# Mutating an antibody against a gamma-butyrobetaine hydroxylase-like domain

The target is a gamma-butyrobetaine hydroxylase-like N-terminal domain-containing protein from an unclassified Bacteroidota bacterium.

Target sequence: MSISFEISEIDVDTASQTLSIVWNDGETSFFPFDGLRKVCPCVFCRGGHEYMGKKMDPAELAKPAQREWRIRSVKPMGNYAIQIVWNDGHDSGLYRFEALRQLWEEFKLLEKT

Starting antibody Fv, with each chain numbered sequentially: VH: EVQLLESGGGLVQPGGSLRLSCAASGFTLDYQTLSWVRQAPGKGLEWVSAINLFFDITYYADSVKGRFTISRDNSKNTLYLQMNSLRAEDTAVYYCAKGIFRILYWGQGTLVTVSS VL: DIQMTQSPSSLSASVGDRVTITCRASQSINKLLNWYQQKPGKAPKLLIYAASNLQSGVPSRFSGSGSGTDFTLTISSLQPEDFATYYCQQSYDTNSITFGQGTKVEIK

Predicted structure:
Amino acid sequence: MSISFEISEIDVDTASQTLSIVWNDGETSFFPFDGLRKVCPCVFCRGGHEYMGKKMDPAELAKPAQREWRIRSVKPMGNYAIQIVWNDGHDSGLYRFEALRQLWEEFKLLEKT
Amino acid sequence: EVQLLESGGGLVQPGGSLRLSCAASGFTLDYQTLSWVRQAPGKGLEWVSAINLFFDITYYADSVKGRFTISRDNSKNTLYLQMNSLRAEDTAVYYCAKGIFRILYWGQGTLVTVSS
Amino acid sequence: DIQMTQSPSSLSASVGDRVTITCRASQSINKLLNWYQQKPGKAPKLLIYAASNLQSGVPSRFSGSGSGTDFTLTISSLQPEDFATYYCQQSYDTNSITFGQGTKVEIK
């Protein structure tokens, strides 16, 4: 049996440049906009279909932001992912709940080491 | 730039009804969580209700279930709290808030007094 | 419901003192605890989220610690503008958010 991660609350804070997620188990993830954009899972951001299986790199969350973003909307995609529509119109990344949670857990491990 | 402005408070008799409004500016309500938190005069904070607009889910404190209804009008960017069957213990300043789990932005509050 | 009990209910301290306020949950809430400051006639202001994370724009003299059931808010050097009431709030139970009863801090 697999563990299902569900989102209880999403907060988009342009002032802090942070998208935060409260998960159904009570854990809270904080994703800098720029880091989140850099790990976009779409084919264009990955550089081709052959790279679509690579996981989001948690080191991108640790880097200083190189630019500011605005998020126009965040939409649920079924019961398993979110779609982010960025201020430049980019909307082709499908951020799976499981992948976002794994990204956060790996980022926390990176900070400890 | 995020602002929340409550209105609709006033004096009402027990058993009466009021509807509170919270006009939001600097953000759109869609996909976010909004809440109502109240504070009786000289007392602490009490969470009342919330709406998660990402999943379209509403939550109520046990003390208000069945009497209060949270809703919104996206075209007016406004959150509402319909309060029915009001009791003396509902007397409080009612705050509108952005979020439930990490409340960063609060309105100024509107006073509701329930008294015969 | 998860009950949040703050100690003390009130305290008086001098400018420059180290002030400690505690919050105890009736069951484990992991680190899902926030601290708020409220001045008379004003809405609350978030100080600390997830037990120990300082909110942007909050002075570094404020800090939070704890996990499970016992949590602490510390003001390392009390300033005149820190006269206020402080509330803890659990964010663990999505169906029943609760606040502590508050701790009033008075400056001597």

Every structure and outcome here comes from computer prediction, and no binding was measured.

## 1. What does heavy Asn52→Arg + Phe54→Asp + Lys98→His do?

Predicted affinity falls sharply, and the model cannot place the antibody reliably. In the template, our running best design, heavy Asn52 in CDR-H2 hydrogen-bonds to the backbone of target Ser8. Heavy Phe54 lies against target Ile10, Val74, Lys75, Pro76 and Ile82, a largely nonpolar patch that probably disfavors aspartate. In CDR-H3, the mostly neutral histidine is unlikely to keep heavy Lys98's salt bridge to target Asp11.

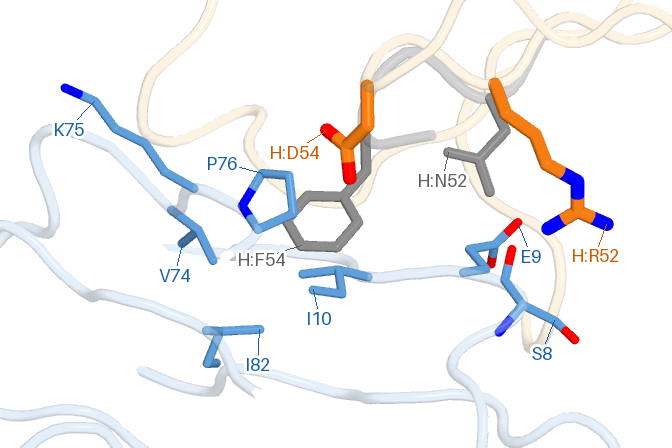
Heavy Phe54→Asp and Asn52→Arg overlaid on the template's pose near target Ser8, Ile10 and Val74, with old side chains gray, new ones orange and target residues blue. These views use one predicted model apiece and draw its polar contacts as dashes; the discussion ignores those that don't recur across predictions.

## 2. How does heavy Arg102→Trp + light Tyr49→Phe fare?

It brings a steep fall in predicted affinity, with no dependable binding position. Heavy Arg102 in CDR-H3 and light Tyr49 in the framework both rest on target Phe30. The light mutation removes only a hydroxyl, so swapping a flexible cation for a rigid double ring is the likelier problem.

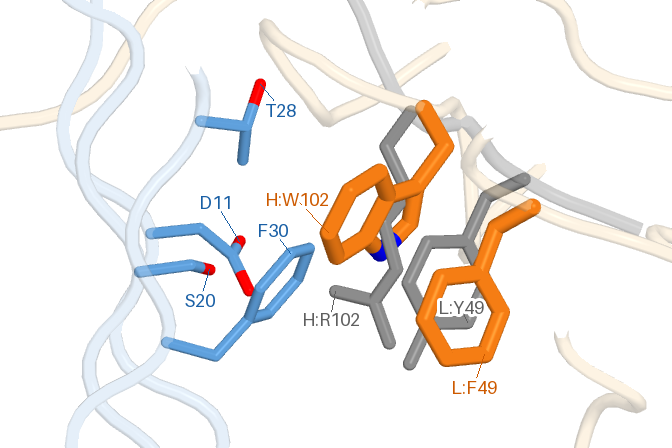
Heavy Arg102→Trp and light Tyr49→Phe overlaid on the template's pose beside target Thr28 and Phe30.

## 3. What comes of heavy Thr33→Tyr + Ile100→Arg + Phe101→His?

Predicted affinity falls, and the complex becomes uncertain. All three template residues meet target Glu9: heavy Thr33 leans on it, Ile100 hydrogen-bonds to it through the main chain, and Phe101 covers it along with target Ser8 and Val22. Arginine might seem a natural partner for glutamate, but two enlarged side chains could crowd this strand.

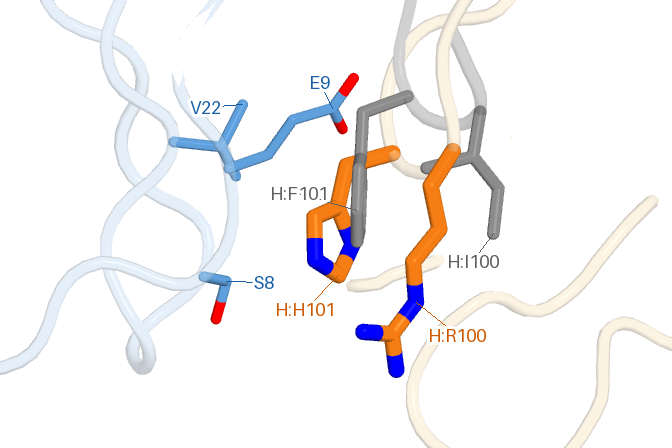
Heavy Phe101→His and Ile100→Arg with target Ser8, Glu9 and Val22.

## 4. And heavy Tyr59→Arg + Lys98→His + light Leu32→Phe?

This variant's predicted affinity falls a long way, leaving no trustworthy structure. Heavy Tyr59 has no consistent contact to lose, while light Leu32 in CDR-L1 sits against target Gly26, where a ring may fit awkwardly. Heavy Lys98→His again threatens the salt bridge to target Asp11, making it a plausible but unproven cause.

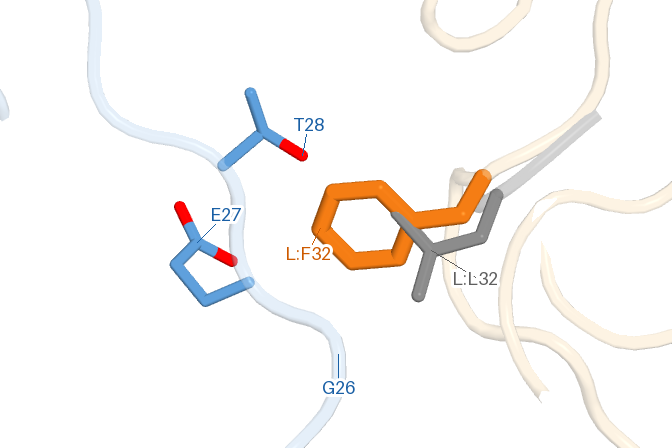
Light Leu32→Phe overlaid on the template's pose near target Gly26, Glu27 and Thr28.

## 5. Where does heavy Phe54→Ile + Tyr59→Asp + Tyr105→Phe lead?

Predicted affinity falls steeply, and the docking is unresolved. Isoleucine keeps heavy position 54 hydrophobic, but branching next to the backbone may suit the patch around target Ile10 and Val74 poorly. Heavy Asp59 adds negative charge against an already acidic target, and Phe105 lacks the hydroxyl of a tyrosine that grazes target Asp13.

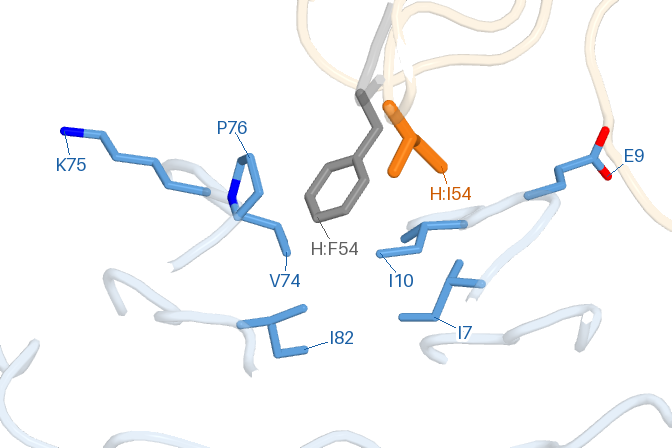
Heavy Phe54→Ile overlaid on the template's pose among target Ile10, Val74, Pro76 and Ile82.

## 6. What happens with heavy Tyr31→Arg + Phe55→Leu?

A large fall in predicted affinity follows, without a credible bound structure. Heavy Tyr31 in CDR-H1 lays its ring across target Val12, Ser73 and Val74, and heavy Phe55 touches target Ile7. Arginine brings charge to a surface framed by valines, while leucine offers less area than the ring it replaces. Either could be costly.

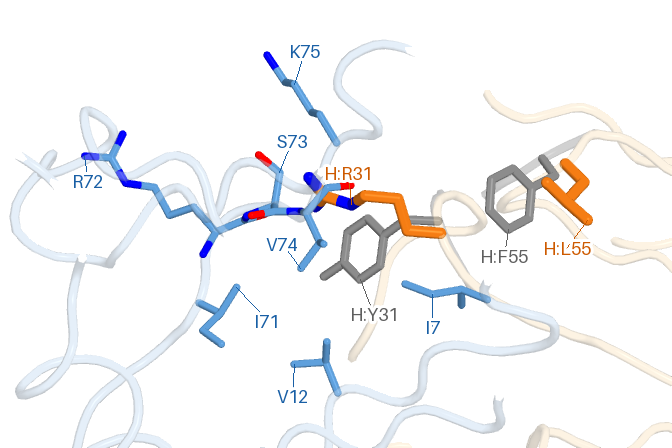
Heavy Tyr31→Arg and Phe55→Leu overlaid on the template's pose near target Ile7, Val12 and Val74.

## 7. How about heavy Phe101→Lys + Arg102→Val + Leu104→Tyr?

Predicted affinity falls heavily, and the model settles on no clear arrangement. Lysine puts a charge where heavy Phe101 reaches nonpolar target Val22, and valine may be too short to follow heavy Arg102 to target Phe30. Heavy Leu104 only brushes target Asp13. With so much of CDR-H3 rewritten, the effects cannot be separated.

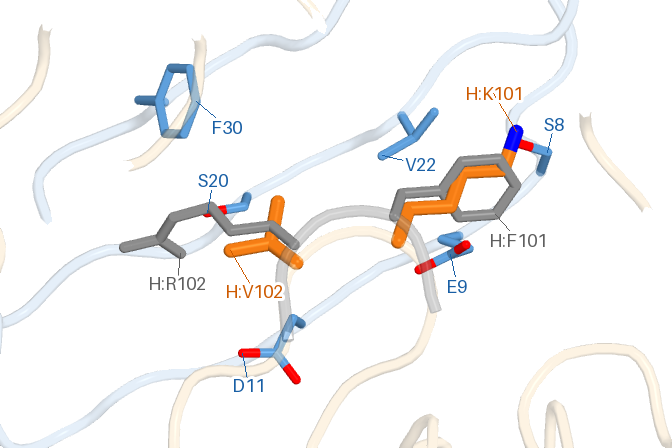
Heavy Phe101→Lys and Arg102→Val with target Glu9, Val22 and Phe30.

## 8. What is the effect of heavy Arg102→Ile + light Leu32→His?

Here predicted affinity falls far below the template's, and placement is unreliable. Isoleucine could in principle pack against target Phe30, but it lacks arginine's reach and charge, both potentially useful beside an aromatic ring on an acidic surface. Light His32 also brings a polar ring to the contact with target Gly26.

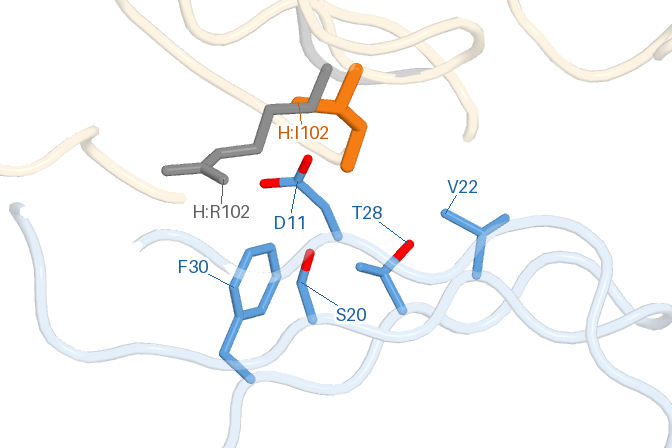
Heavy Arg102→Ile with target Asp11, Val22 and Phe30.

## 9. What does heavy Tyr31→Arg + light Leu32→Ser change?

Predicted affinity falls markedly, with no convincing complex. The template has heavy Tyr31 on target Val12, Ser73 and Val74, and light Leu32 on target Gly26. Both replacements are more polar and probably give up packing. Heavy Arg31 now appears in two poor variants, though never alone.

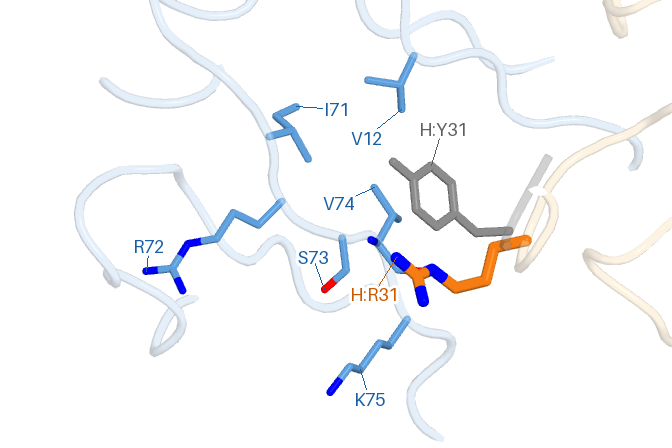
Heavy Tyr31→Arg overlaid on the template's pose beside target Val12, Ser73 and Val74.

## 10. How does heavy Asn52→Tyr + Phe54→Leu + Phe55→Val turn out?

The fall in predicted affinity is large, and the binding geometry is undetermined. Tyrosine is probably too long to reproduce heavy Asn52's bond to the target Ser8 backbone, and valine offers target Ile7 less than heavy Phe55 does. Leucine remains a reasonable chemical match for target Ile10 and Val74, so it may not share the blame.

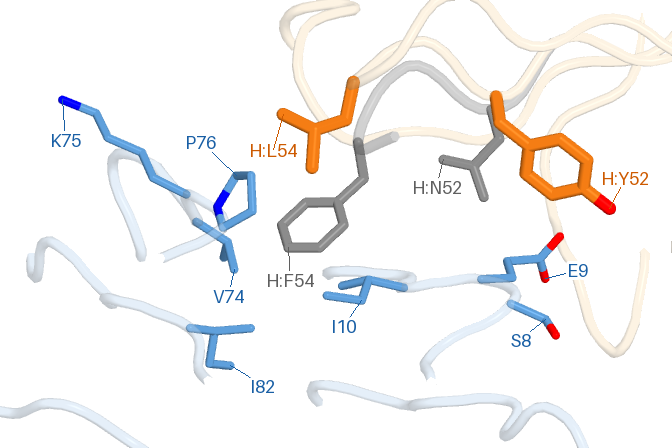
Heavy Phe54→Leu and Asn52→Tyr overlaid on the template's pose near target Ser8, Ile10 and Val74.

## 11. What follows from heavy Tyr31→Phe + Phe101→Ser + light Leu32→Met?

Predicted affinity rises, and this variant becomes the template. Heavy Phe31 keeps the contacts with target Val12, Ser73 and Val74 using a less polar ring. Heavy Ser101 gives up packing on target Ser8, Glu9 and Val22, but hydrogen-bonds to Glu9 through both backbone and side chain. Light Met32 stays on target Gly26. The new bonds may help, though the credit belongs to the set.

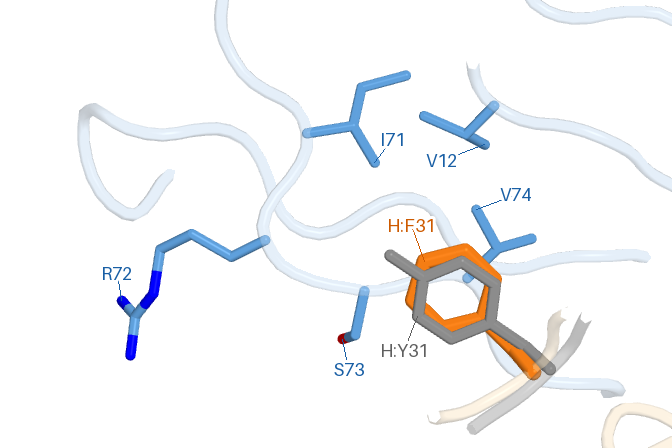
Heavy Tyr31→Phe with target Val12, Ser73 and Val74.

## 12. What about heavy Phe54→Gly + Gly99→Pro?

Predicted affinity falls sharply, and the model loses track of where the antibody sits. Glycine leaves no side chain to cover the patch around target Ile10, Val74 and Pro76. Heavy Gly99 only skims target Glu9, but proline could distort the CDR-H3 backbone that bonds to that residue.

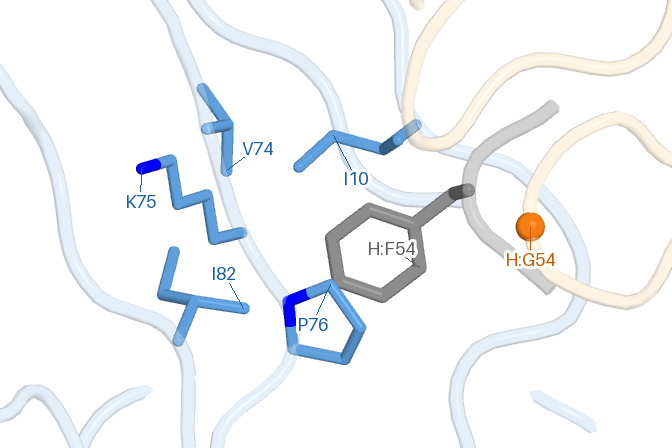
Heavy Phe54→Gly overlaid on the template's pose with target Ile10, Val74, Pro76 and Ile82.

## 13. How does the model treat heavy Gln32→Trp + Phe54→Thr + Ser101→His?

It predicts a deep fall in affinity and offers no firm structure. Heavy Gln32 hydrogen-bonds to the backbone of target Val12, which bulky tryptophan is unlikely to mimic. Threonine is small and polar for the patch at target Ile10 and Val74, and histidine may disturb heavy Ser101's bonds to target Glu9.

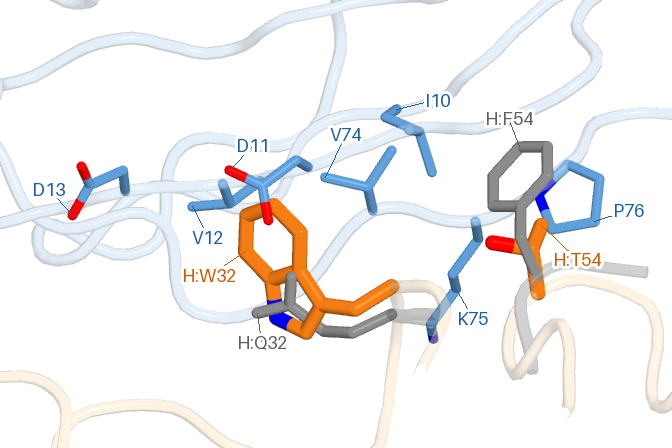
Heavy Phe54→Thr and Gln32→Trp overlaid on the template's pose near target Ile10, Val12 and Val74.

## 14. What results from heavy Phe54→Asn + Phe55→Val + Tyr105→Glu?

Predicted affinity falls substantially, with the complex left in doubt. CDR-H2 loses both rings, which cover target Ile7 and the patch around Ile10. Heavy Tyr105 touches and hydrogen-bonds to target Asp13 in this template, so glutamate would likely replace attraction with repulsion.

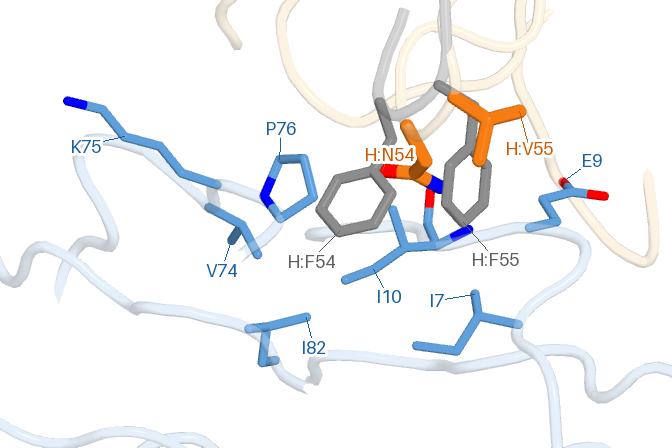
Heavy Phe54→Asn and Phe55→Val overlaid on the template's pose near target Ile7, Ile10 and Pro76.

## 15. Where does heavy Phe31→Tyr + Ser101→Asn land?

Predicted affinity falls. Heavy Asn101 keeps serine's hydrogen bonding to target Glu9 and adds packing against Glu9 and Val22. Heavy Tyr31 still meets target Ser73 and Val74 but loses Val12. That loss may matter, yet the same tyrosine reaches Val12 in the starting design, so the contacts explain the result only partly.

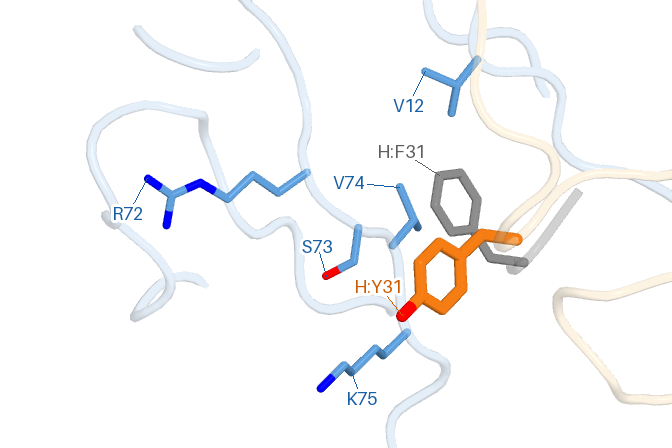
Heavy Phe31→Tyr with target Val12, Ser73 and Val74.

## 16. What do we get from heavy Phe54→Leu + Ser101→Tyr?

We get a rise in predicted affinity, and both mutations enter the template. Heavy Leu54 holds target Ile10 and Val74 but releases Lys75, Pro76 and Ile82, while neighboring heavy Phe55 picks up Pro76. Heavy Tyr101 loses serine's side-chain bond, keeps the backbone bond to target Glu9 and restores ring packing on Ser8, Glu9 and Val22.

Combining that bond with packing may be the advantage. Leucine is evidently acceptable here, which points suspicion toward its companions in variant 10.

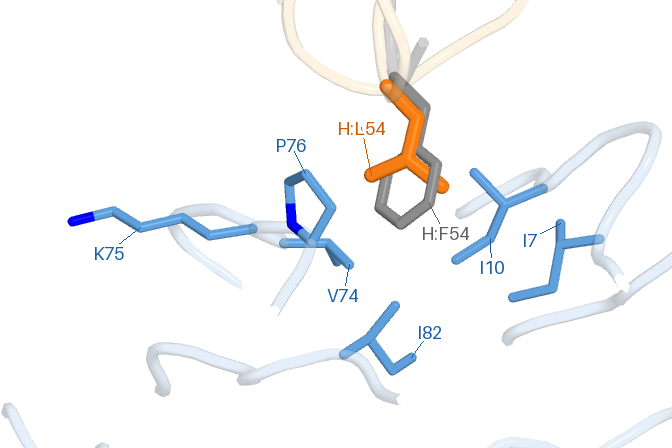
Heavy Phe54→Leu with target Ile10, Val74 and Pro76.

## 17. What does heavy Phe31→Met + light Tyr49→Ile bring?

Predicted affinity falls steeply. Heavy Met31 retains only target Val74, losing Val12 and Ser73. Light Ile49 leaves target Phe30 and just grazes Thr28. Heavy Gln32 and Lys98 also lose their bonds to the target Val12 backbone, and heavy Arg102 shifts from target Phe30 to Val22.

A new bond from heavy Thr33 to target Glu9 and packing of heavy Leu104 on target Asp11 do not compensate. The two rings may steady the surrounding interface.

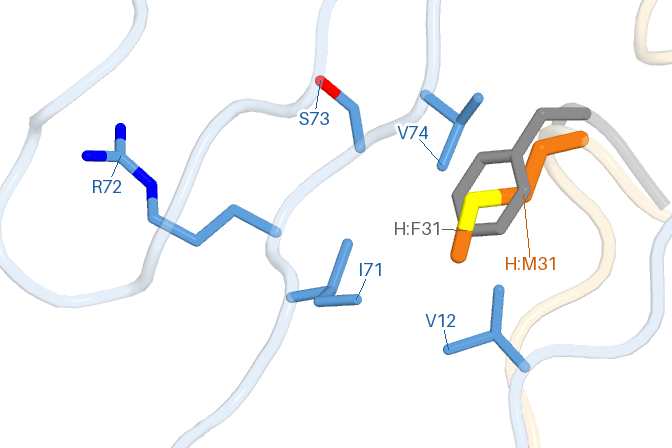
Heavy Phe31→Met with target Val12, Ser73 and Val74.

## 18. How does light Tyr49→Phe + Ser91→Ile perform?

Predicted affinity rises, making this the new template. Light Phe49 keeps target Phe30 and adds Thr28. Light Ile91 in CDR-L3 makes glancing contact with target Val22, where serine had no steady partner. Elsewhere, heavy Thr33 gains a hydrogen bond to target Glu9, and heavy Phe55 reaches target Phe97, suggesting a subtle reseating of the antibody.

Since light Phe49 is tolerated here, heavy Trp102 looks more suspect in variant 2, although the templates differ.

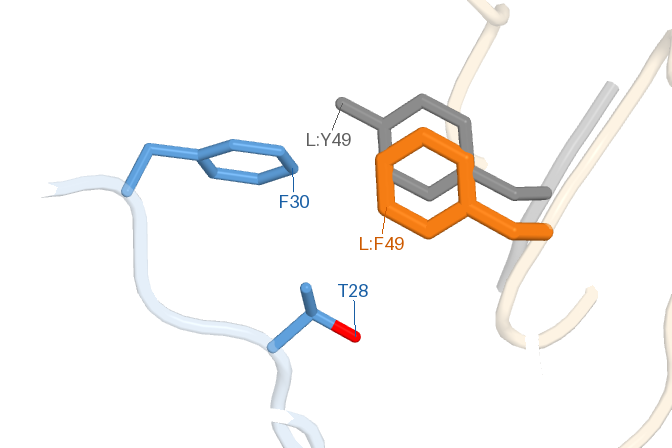
Light Tyr49→Phe with target Thr28 and Phe30.

## What does this target want from a binder?

Variant 18 is the best design overall, with a confidently modelled interface and predicted affinity far above the start. It carries heavy Tyr31→Phe + Phe54→Leu + Phe101→Tyr and light Leu32→Met + Tyr49→Phe + Ser91→Ile.

Its sequence: VH: EVQLLESGGGLVQPGGSLRLSCAASGFTLDFQTLSWVRQAPGKGLEWVSAINLLFDITYYADSVKGRFTISRDNSKNTLYLQMNSLRAEDTAVYYCAKGIYRILYWGQGTLVTVSS VL: DIQMTQSPSSLSASVGDRVTITCRASQSINKMLNWYQQKPGKAPKLLIFAASNLQSGVPSRFSGSGSGTDFTLTISSLQPEDFATYYCQQIYDTNSITFGQGTKVEIK

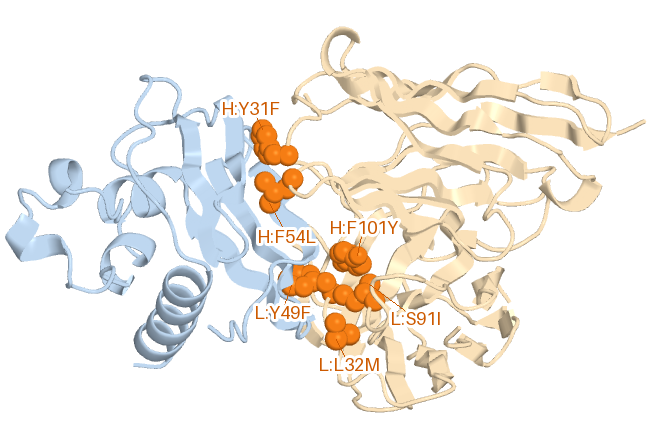
The whole final complex, with the target pale blue, the antibody pale orange and side chains that differ from the start as orange spheres.

Along the target strand from Ser8 to Asp13, the predictions favor polar partners. Heavy Asn52 bonds to the Ser8 backbone, while heavy Thr33 and the main chain of heavy 100 to 102 bond to Glu9. Heavy Lys98 pairs with Asp11 and the Val12 backbone, and heavy Tyr105 bonds to Asp13. Heavy 101 accepts serine or tyrosine, with tyrosine adding packing in the best design.

Around that strand, they favor nonpolar cover: heavy Phe31 on target Val12, Ser73 and Val74, heavy Leu54 on Ile10 and Val74 to Pro76, and heavy Phe55 on Pro76 and Phe97. Target Phe30 is best served by heavy Arg102 and an aromatic ring at light 49, while flexible light Met32 covers target Asp25 and Gly26.

Every mutation was tested alongside others, so the warnings are provisional. The predictions favor keeping heavy Asn52, Phe55, Lys98 and Arg102, and avoiding charged, polar, tiny or beta-branched residues at heavy 54, histidine or lysine at heavy 101, and loss of the rings at heavy 31 and light 49.